Client: The target is the DNA mismatch repair protein MutT from Bacillales.

Target sequence: MKTWFGAAAVCINENFEILMVKQGLPDEEKKWTIPSGGKEPDETFASCCLRELYEETGYEGVVERLLYIKTDVIQDNQVEVHYYEVTITGGEKNIQDPDQLIYEIDWKSAREIQHIKLSFPKDRAFLLDYIEQKRKTTEGM

Starting binder sequence: DLEEWFKRLSDKRQRMVIEMLKDFPGVSEEEVKEMQGNAKKVAEVPLRLANTPSEEIDDFLSYMTLFLKSR

The predicted pose of the binder on its target:
């Protein structure tokens, strides 16, 4: 039994859109997800989150807070992915993918997130709730 | 092309791909042995599984992609 550790970056802009990448194996249907990837042994989950954000999108950011930890079991292997709220502070859109798994970078609205194909369907409800909470916080401030 | 994609991976990444594939539902010990040094055999497994609709297989492929992308 093995545990696979990863981190994911939840980035939202002034238009309440979520930064997403379209990914998949070469001959597989490509699906959308937030920037995310596997943790190296020598880094923290937060460092992993920011490294993956940069590698997959070219954007630089800072972690604001941990939103939740997703756990799963796939064929006797455990999966643990930490989801962070991230504020983009710099960089520019650039796919840096030597393994050719990422095909597109885009900002997706709540309306789009309701309908696009997601690598992790459970992220849909999570992301829509996150956008709604950000709208309420901004309106109340 | 999955076969050419696999061949371009570093040795470390090739081992990681095989390590993940051996745990796929319906992958036999014989298939794992055949994958060693055989990029064509490695490519056949994800294609076969992707054509078999199942939430478990879809989740597995999505996690495999998540852990392979980066660098």
């Amino acid at each position: 039994m093995k545990t696979w550790f990863g981190a994911a970056a939840v980035c939202i802009n002034e238009n309440f859109e979520i930064l997403m990448v379209k990914q998949g194996l070469p001959d597989e249907e490509k699906k959308w997800t937030i920037p995310s990837g596997g943790k190296e042994p020598d880094e923290t989950f937060a460092s992993c989150c920011l490294r993956e954000l940069y590698e997959e999108t070219g954007y630089e950011g800072v972690v604001e807070r941990l939103l939740y930890i997703k756990t799963d079991v796939i064929q006797d292997n455990q999966v643990e992915v930490h989801y962070y709220e991230v504020t983009i502070t710099g960089g520019e859109k650039n796919i840096q993918d030597p393994d050719q798994l990422i095909y597109e970078i885009d900002w997706k609205s709540a309306r789009e997130i309701q309908h696009i194909k997601l690598s992790f369907p459970k992220d849909r409800a999570f992301l829509l709730d996150y956008i709604e909470q950000k709208r309420k916080t901004t309106e109340g401030m | 092309d999955l076969e050419e994609w696999f061949k371009r991976l570093s040795d470390k990444r090739q081992r990681m791909v095989i390590e993940m594939l051996k745990d796929f539902p319906g992958v036999s010990e014989e298939e794992v042995k055949e994958m060693q040094g055989n990029a064509k055999k490695v490519a056949e497994v994800p294609l076969r599984l992707a054509n078999t609709p199942s939430e478990e297989i879809d989740d597995f492929l999505s996690y495999m992609t998540l852990f392979l992308k980066s660098r």

Consultant: All structures and changes in binding described here are computed predictions, not measurements.

Client: Is binding diminished in the design with binder replacements R8->L and R71->M?

Consultant: No, predicted binding is about the same, so the parent sequence stays. Binder R8 gives up its hydrogen bond to target Q100, which appears dispensable. Position 71 only grazes the target either way.

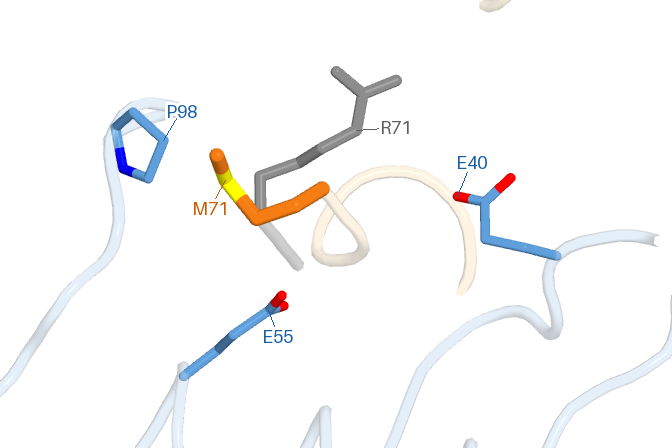
R71->M near target E40, E55 and P98, with the old side chain gray, the new one orange and target residues blue. In every panel, a dashed line is a polar contact in that particular model; the text goes by what most predictions agree on, which may be fewer bonds.

Client: Is a design with D23->N and F67->L likely to gain or lose affinity?

Consultant: Likely neither; predicted affinity holds, and neither is kept. Binder position 23 loses its hydrogen bond to target N77. F67 rests against target W4, F5, G38 and V79, while leucine retains only W4. New hydrogen bonds to target G38 and E40 may compensate.

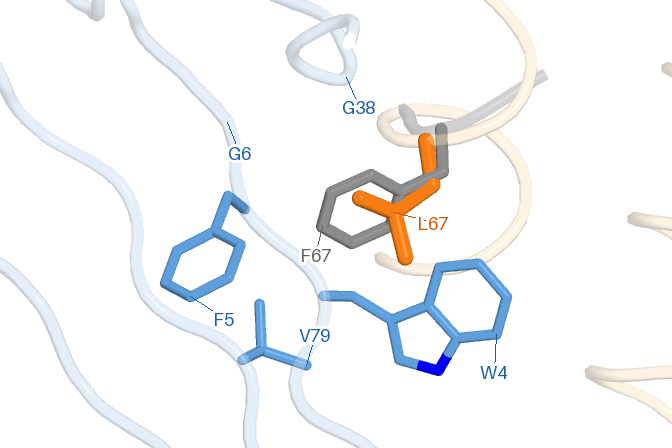
F67->L near target W4, F5, G38 and V79.

Client: What would you expect from L61->R with K69->E?

Consultant: Expect weaker binding, with no reliable placement of the binder. In the parent sequence, L61 touches target E28, and K69 forms a salt bridge with target E56. Glutamate would plausibly repel that acid, though either replacement could be responsible.

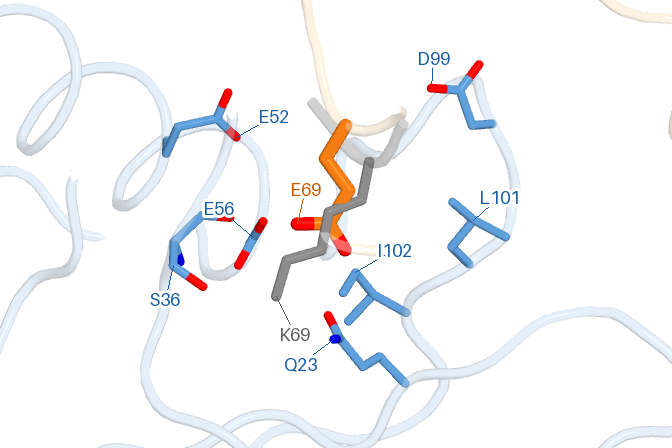
K69->E near target Q23, S36, E52 and E56.

Client: Is complex formation favoured or disfavoured by binder replacements E56->Q and F60->V?

Consultant: Neither, in the prediction. Binder position 56 still only skims target Q75, and valine lies against target I74 as phenylalanine does, so the ring seems unnecessary.

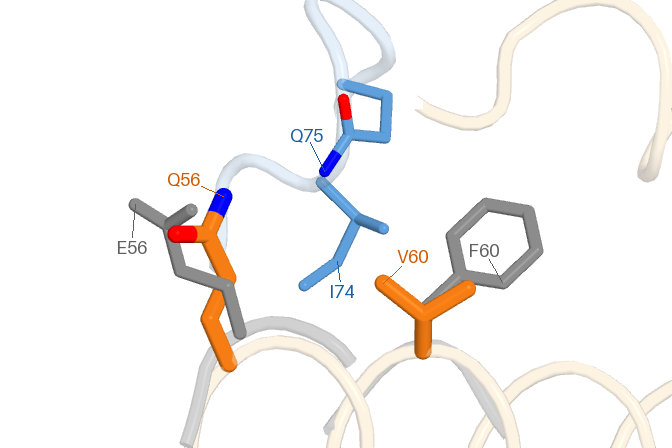
Binder F60->V and E56->Q near target I74 and Q75.

Client: Which way do R8->N and E56->Y in the binder shift affinity?

Consultant: Neither way; predicted affinity is about level. The tyrosine leans on target Q75 and hydrogen-bonds to it, while asparagine loses the bond to target Q100. These effects may be small or may cancel.

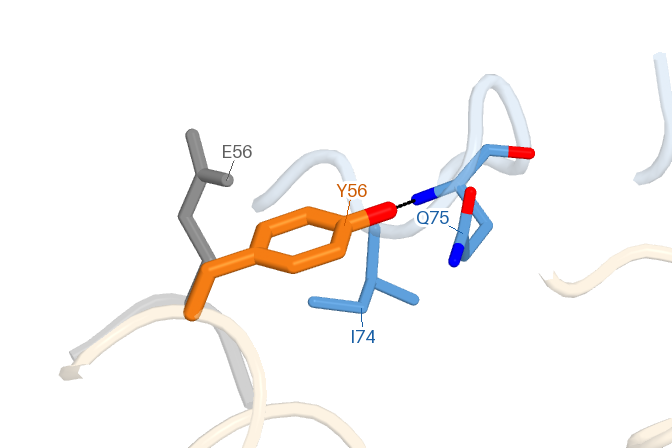
Binder E56->Y near target I74 and Q75.

Client: Do L9->F and L47->D diminish binding?

Consultant: No, modelled binding is essentially unchanged. Phenylalanine keeps leucine's contact with target D99. Position 47, previously without a stable contact, now puts a negative charge near target D27, with no evident net penalty.

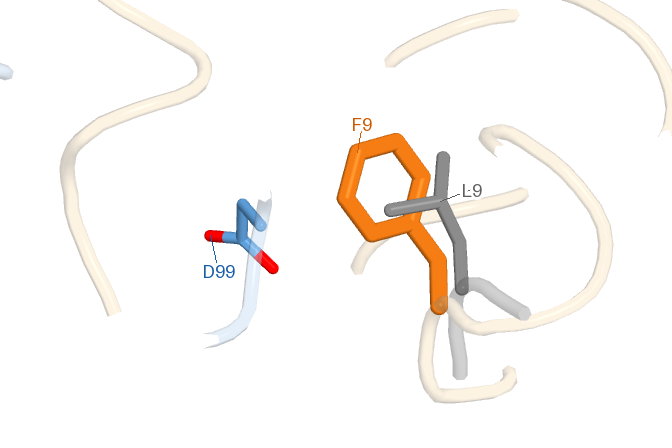
L9->F beside target D99.

Client: Assess whether D1->K with D23->K gains or loses affinity.

Consultant: Predicted affinity holds, leaving the parent sequence as it is. Position 1 stays at the fringe, near target P26 and D27. K23 loses the hydrogen bond to target N77, again suggesting that this bond matters little.

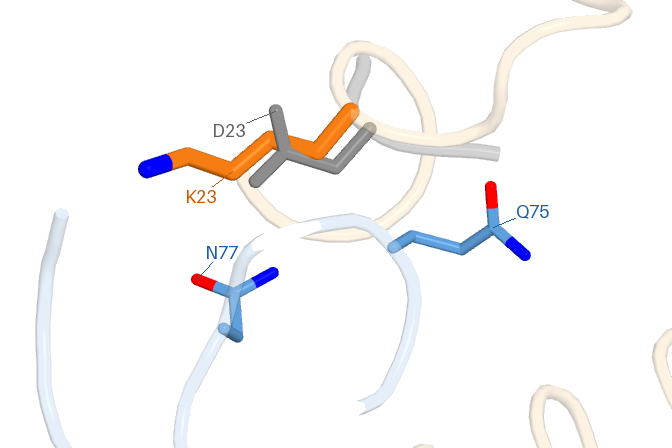
D23->K near target Q75 and N77.

Client: What should I expect from P46->L and D58->K?

Consultant: Expect much stronger binding; this becomes the parent sequence. The contacts do not explain so large a gain. L46 merely brushes target L25, and position 58 hardly meets target K31 with either charge. Binder L66 gains a backbone hydrogen bond to target G38, while binder K69 loses some packing. Removing proline may steady the binder's fourth helix, but neither replacement is tested alone.

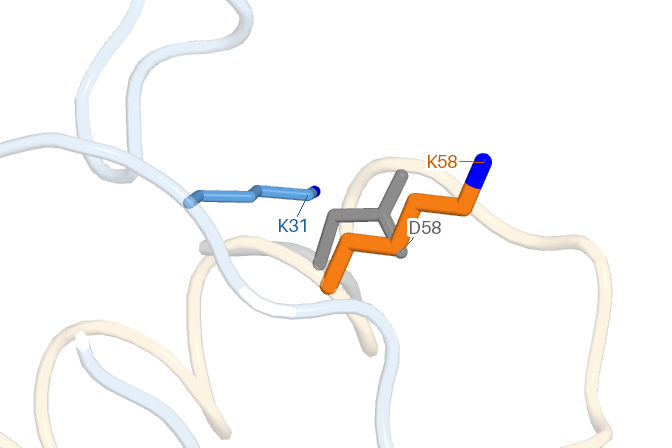
D58->K near target K31.

Client: Do W5->Y and L9->F favour or disfavour the complex?

Consultant: They disfavour it, by prediction. Tyrosine keeps tryptophan's contacts with target L25, P26 and L101 and its bond to the D99 backbone, but F9 loses its hold on target D99. Since an earlier design tolerates L9->F, losing the larger ring is a plausible cause, though the combination may matter.

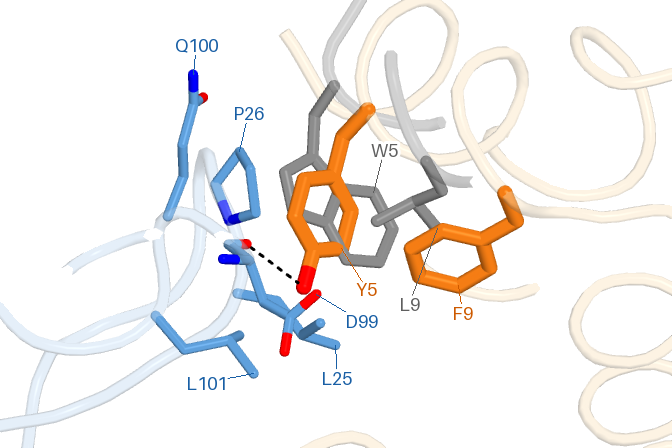
W5->Y and L9->F near target L25, P26, D99 and L101.

Client: Predict how L2->V with L66->F shifts affinity.

Consultant: Downward; predicted affinity drops. Valine still touches target P26 and adds D27. Phenylalanine keeps leucine's contacts with target S36, G37 and F120 and reaches G6 and V81, but loses the backbone bond to G38. Its bulk may displace the binder's backbone.

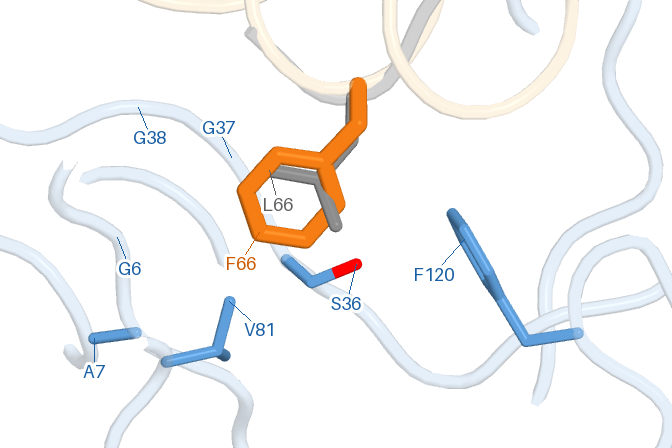
L66->F among target G6, S36, G37, G38, V81 and F120.

Client: Is binding diminished with W5->M and L68->H?

Consultant: Yes, predicted binding falls sharply, and no dependable bound arrangement emerges. Flexible methionine probably cannot replace tryptophan's broad cover of target L25, P26 and L101. L68 only brushes target D99 and L101, but histidine there could also contribute, perhaps by disturbing the fold.

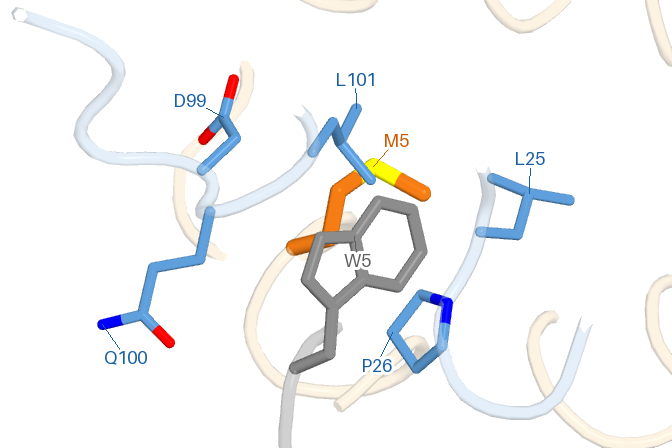
W5->M near target L25, P26, D99 and L101.

Client: Are R13->K and D59->Q likely to gain or lose affinity?

Consultant: A gain is predicted, and both enter the parent sequence. Lysine preserves arginine's salt bridge to target D99, and position 59 remains marginal beside target I74. Elsewhere, binder R71 gains salt bridges to target D42 and E43. Shedding a negative charge may suit this acidic site, though the credit cannot be divided.

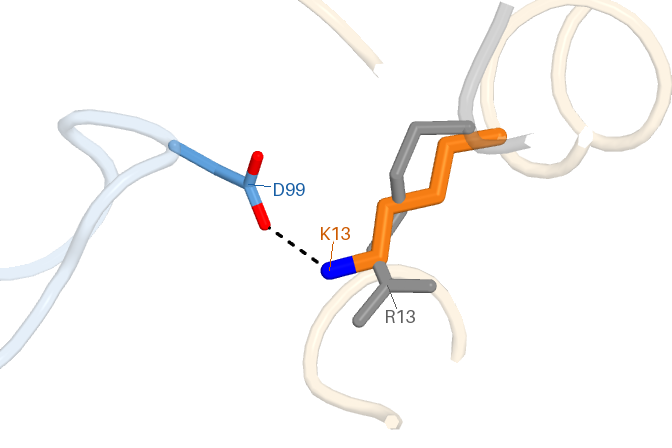
R13->K beside target D99.

Client: What would you expect with M20->R and F60->G?

Consultant: Expect stronger binding; both are carried forward. Arginine lies against target W4 as methionine does, and adds a hydrogen bond to target Q75. Glycine largely gives up target I74, while binder Q59 gains a bond to the target's S119 backbone and binder A50 meets target E28. Removing the ring may let the helices settle differently.

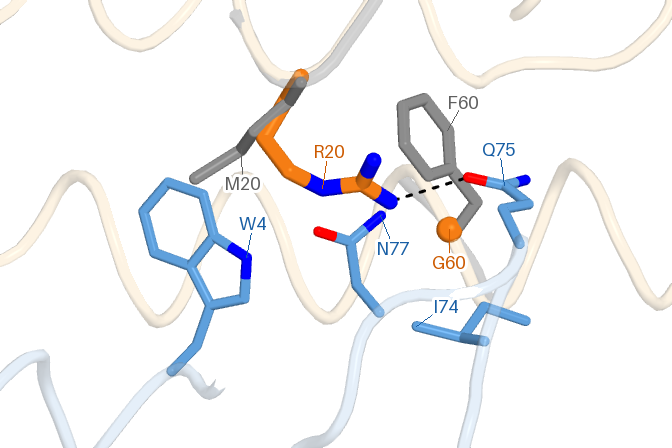
M20->R and F60->G near target W4, I74 and Q75.

Client: Is complex formation favoured by L2->S and T65->I?

Consultant: It is predicted to be unaffected, so neither is kept. Serine trades contact with target P26 for a hydrogen bond to D27. Isoleucine retains target Q23 and L101 and adds G24 and L25, without net benefit.

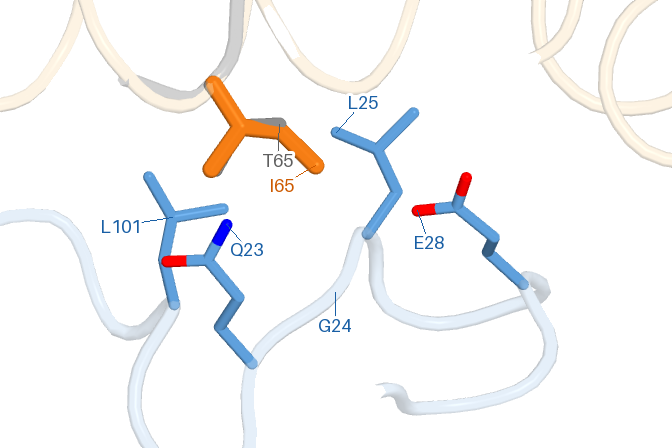
T65->I near target Q23, G24, L25 and L101.

Client: In which direction do D1->S and R20->L move affinity?

Consultant: Neither; computed affinity stays similar. Position 1 remains peripheral. Leucine keeps the contact with target W4 but cannot hydrogen-bond to Q75, suggesting that this bond alone does not explain the earlier gain.

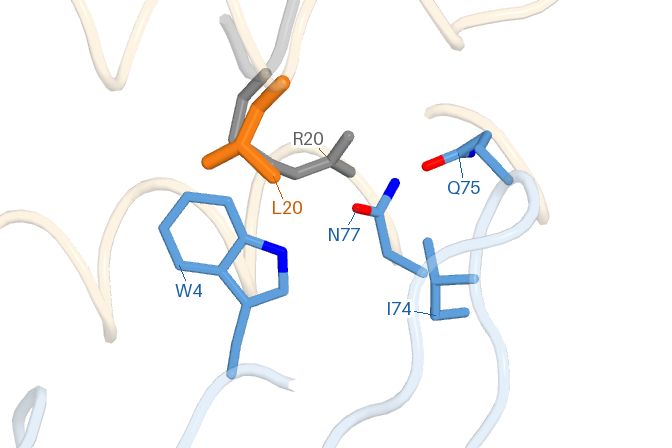
R20->L near target W4 and Q75.

Client: Do K69->F and R71->N diminish binding?

Consultant: Yes, predicted binding is weaker. Phenylalanine touches target D99 and L101, abandoning lysine's salt bridge to target E56 and hydrogen bonds to Q23, S36 and G38. Asparagine hydrogen-bonds to target E40 but lacks arginine's bridges to D42 and E43. The lost charge pairing is the likely cost.

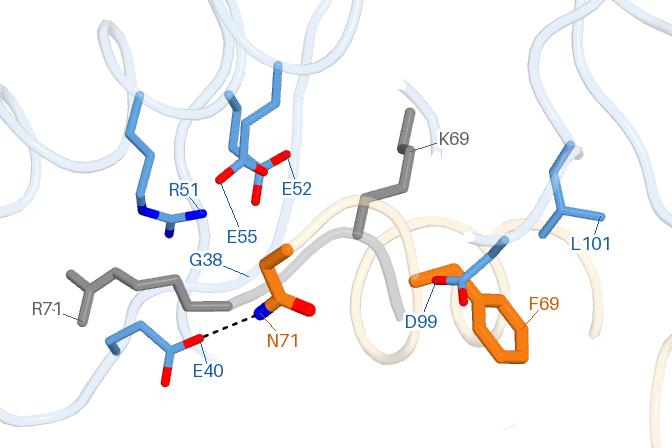
K69->F and R71->N near target G38, E40, D99 and L101.

Client: Assess whether D1->S with S62->P gains or loses affinity.

Consultant: A loss is predicted. Proline still sits against target S119 and F120, but loses serine's hydrogen bond to the S119 backbone and may distort the binder's fifth helix. D1->S appears tolerated earlier, making proline the likelier cause.

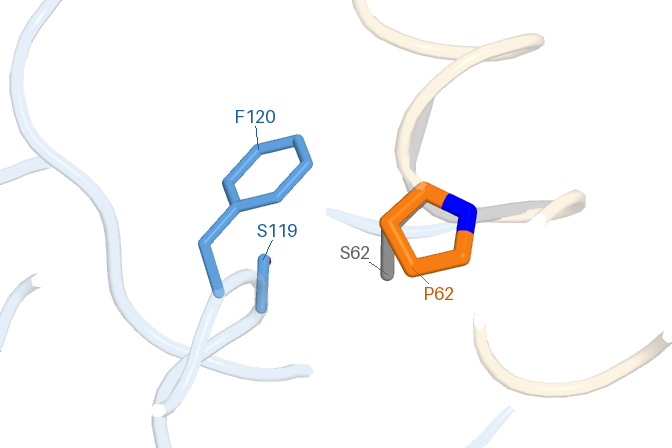
S62->P beside target S119 and F120.

Client: Which design is best overall?

Consultant: The one carrying P46->L, D58->K, R13->K, D59->Q, M20->R and F60->G, predicted to bind far better than the start.

Its sequence: DLEEWFKRLSDKKQRMVIERLKDFPGVSEEEVKEMQGNAKKVAEVLLRLANTPSEEIKQGLSYMTLFLKSR

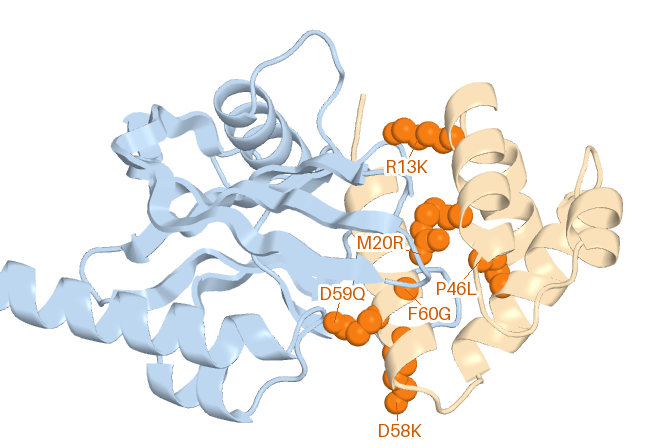
The final complex, with the target pale blue, the binder pale orange and side chains that differ from the start as orange spheres.

Client: What does this target want from a binder?

Consultant: The predictions favour an interface built around the binder's fifth helix and tail, although paired replacements make individual roles inferences. They favour a small hydrogen-bond donor at 62 for target S119, leucine at 66 beside target S36 to G38, and positive side chains at 13, 69 and 71 for target D99, E56 and D42/E43 respectively. Tryptophan at binder position 5 covers target L25, P26 and L101. Binder Y63 packs broadly and bonds to target D72, but is never varied.

Binder positions 8, 20, 23 and 60 look more permissive. The predictions argue against shrinking W5, enlarging L66, making position 69 acidic or aromatic, and placing proline at 62 or possibly 46.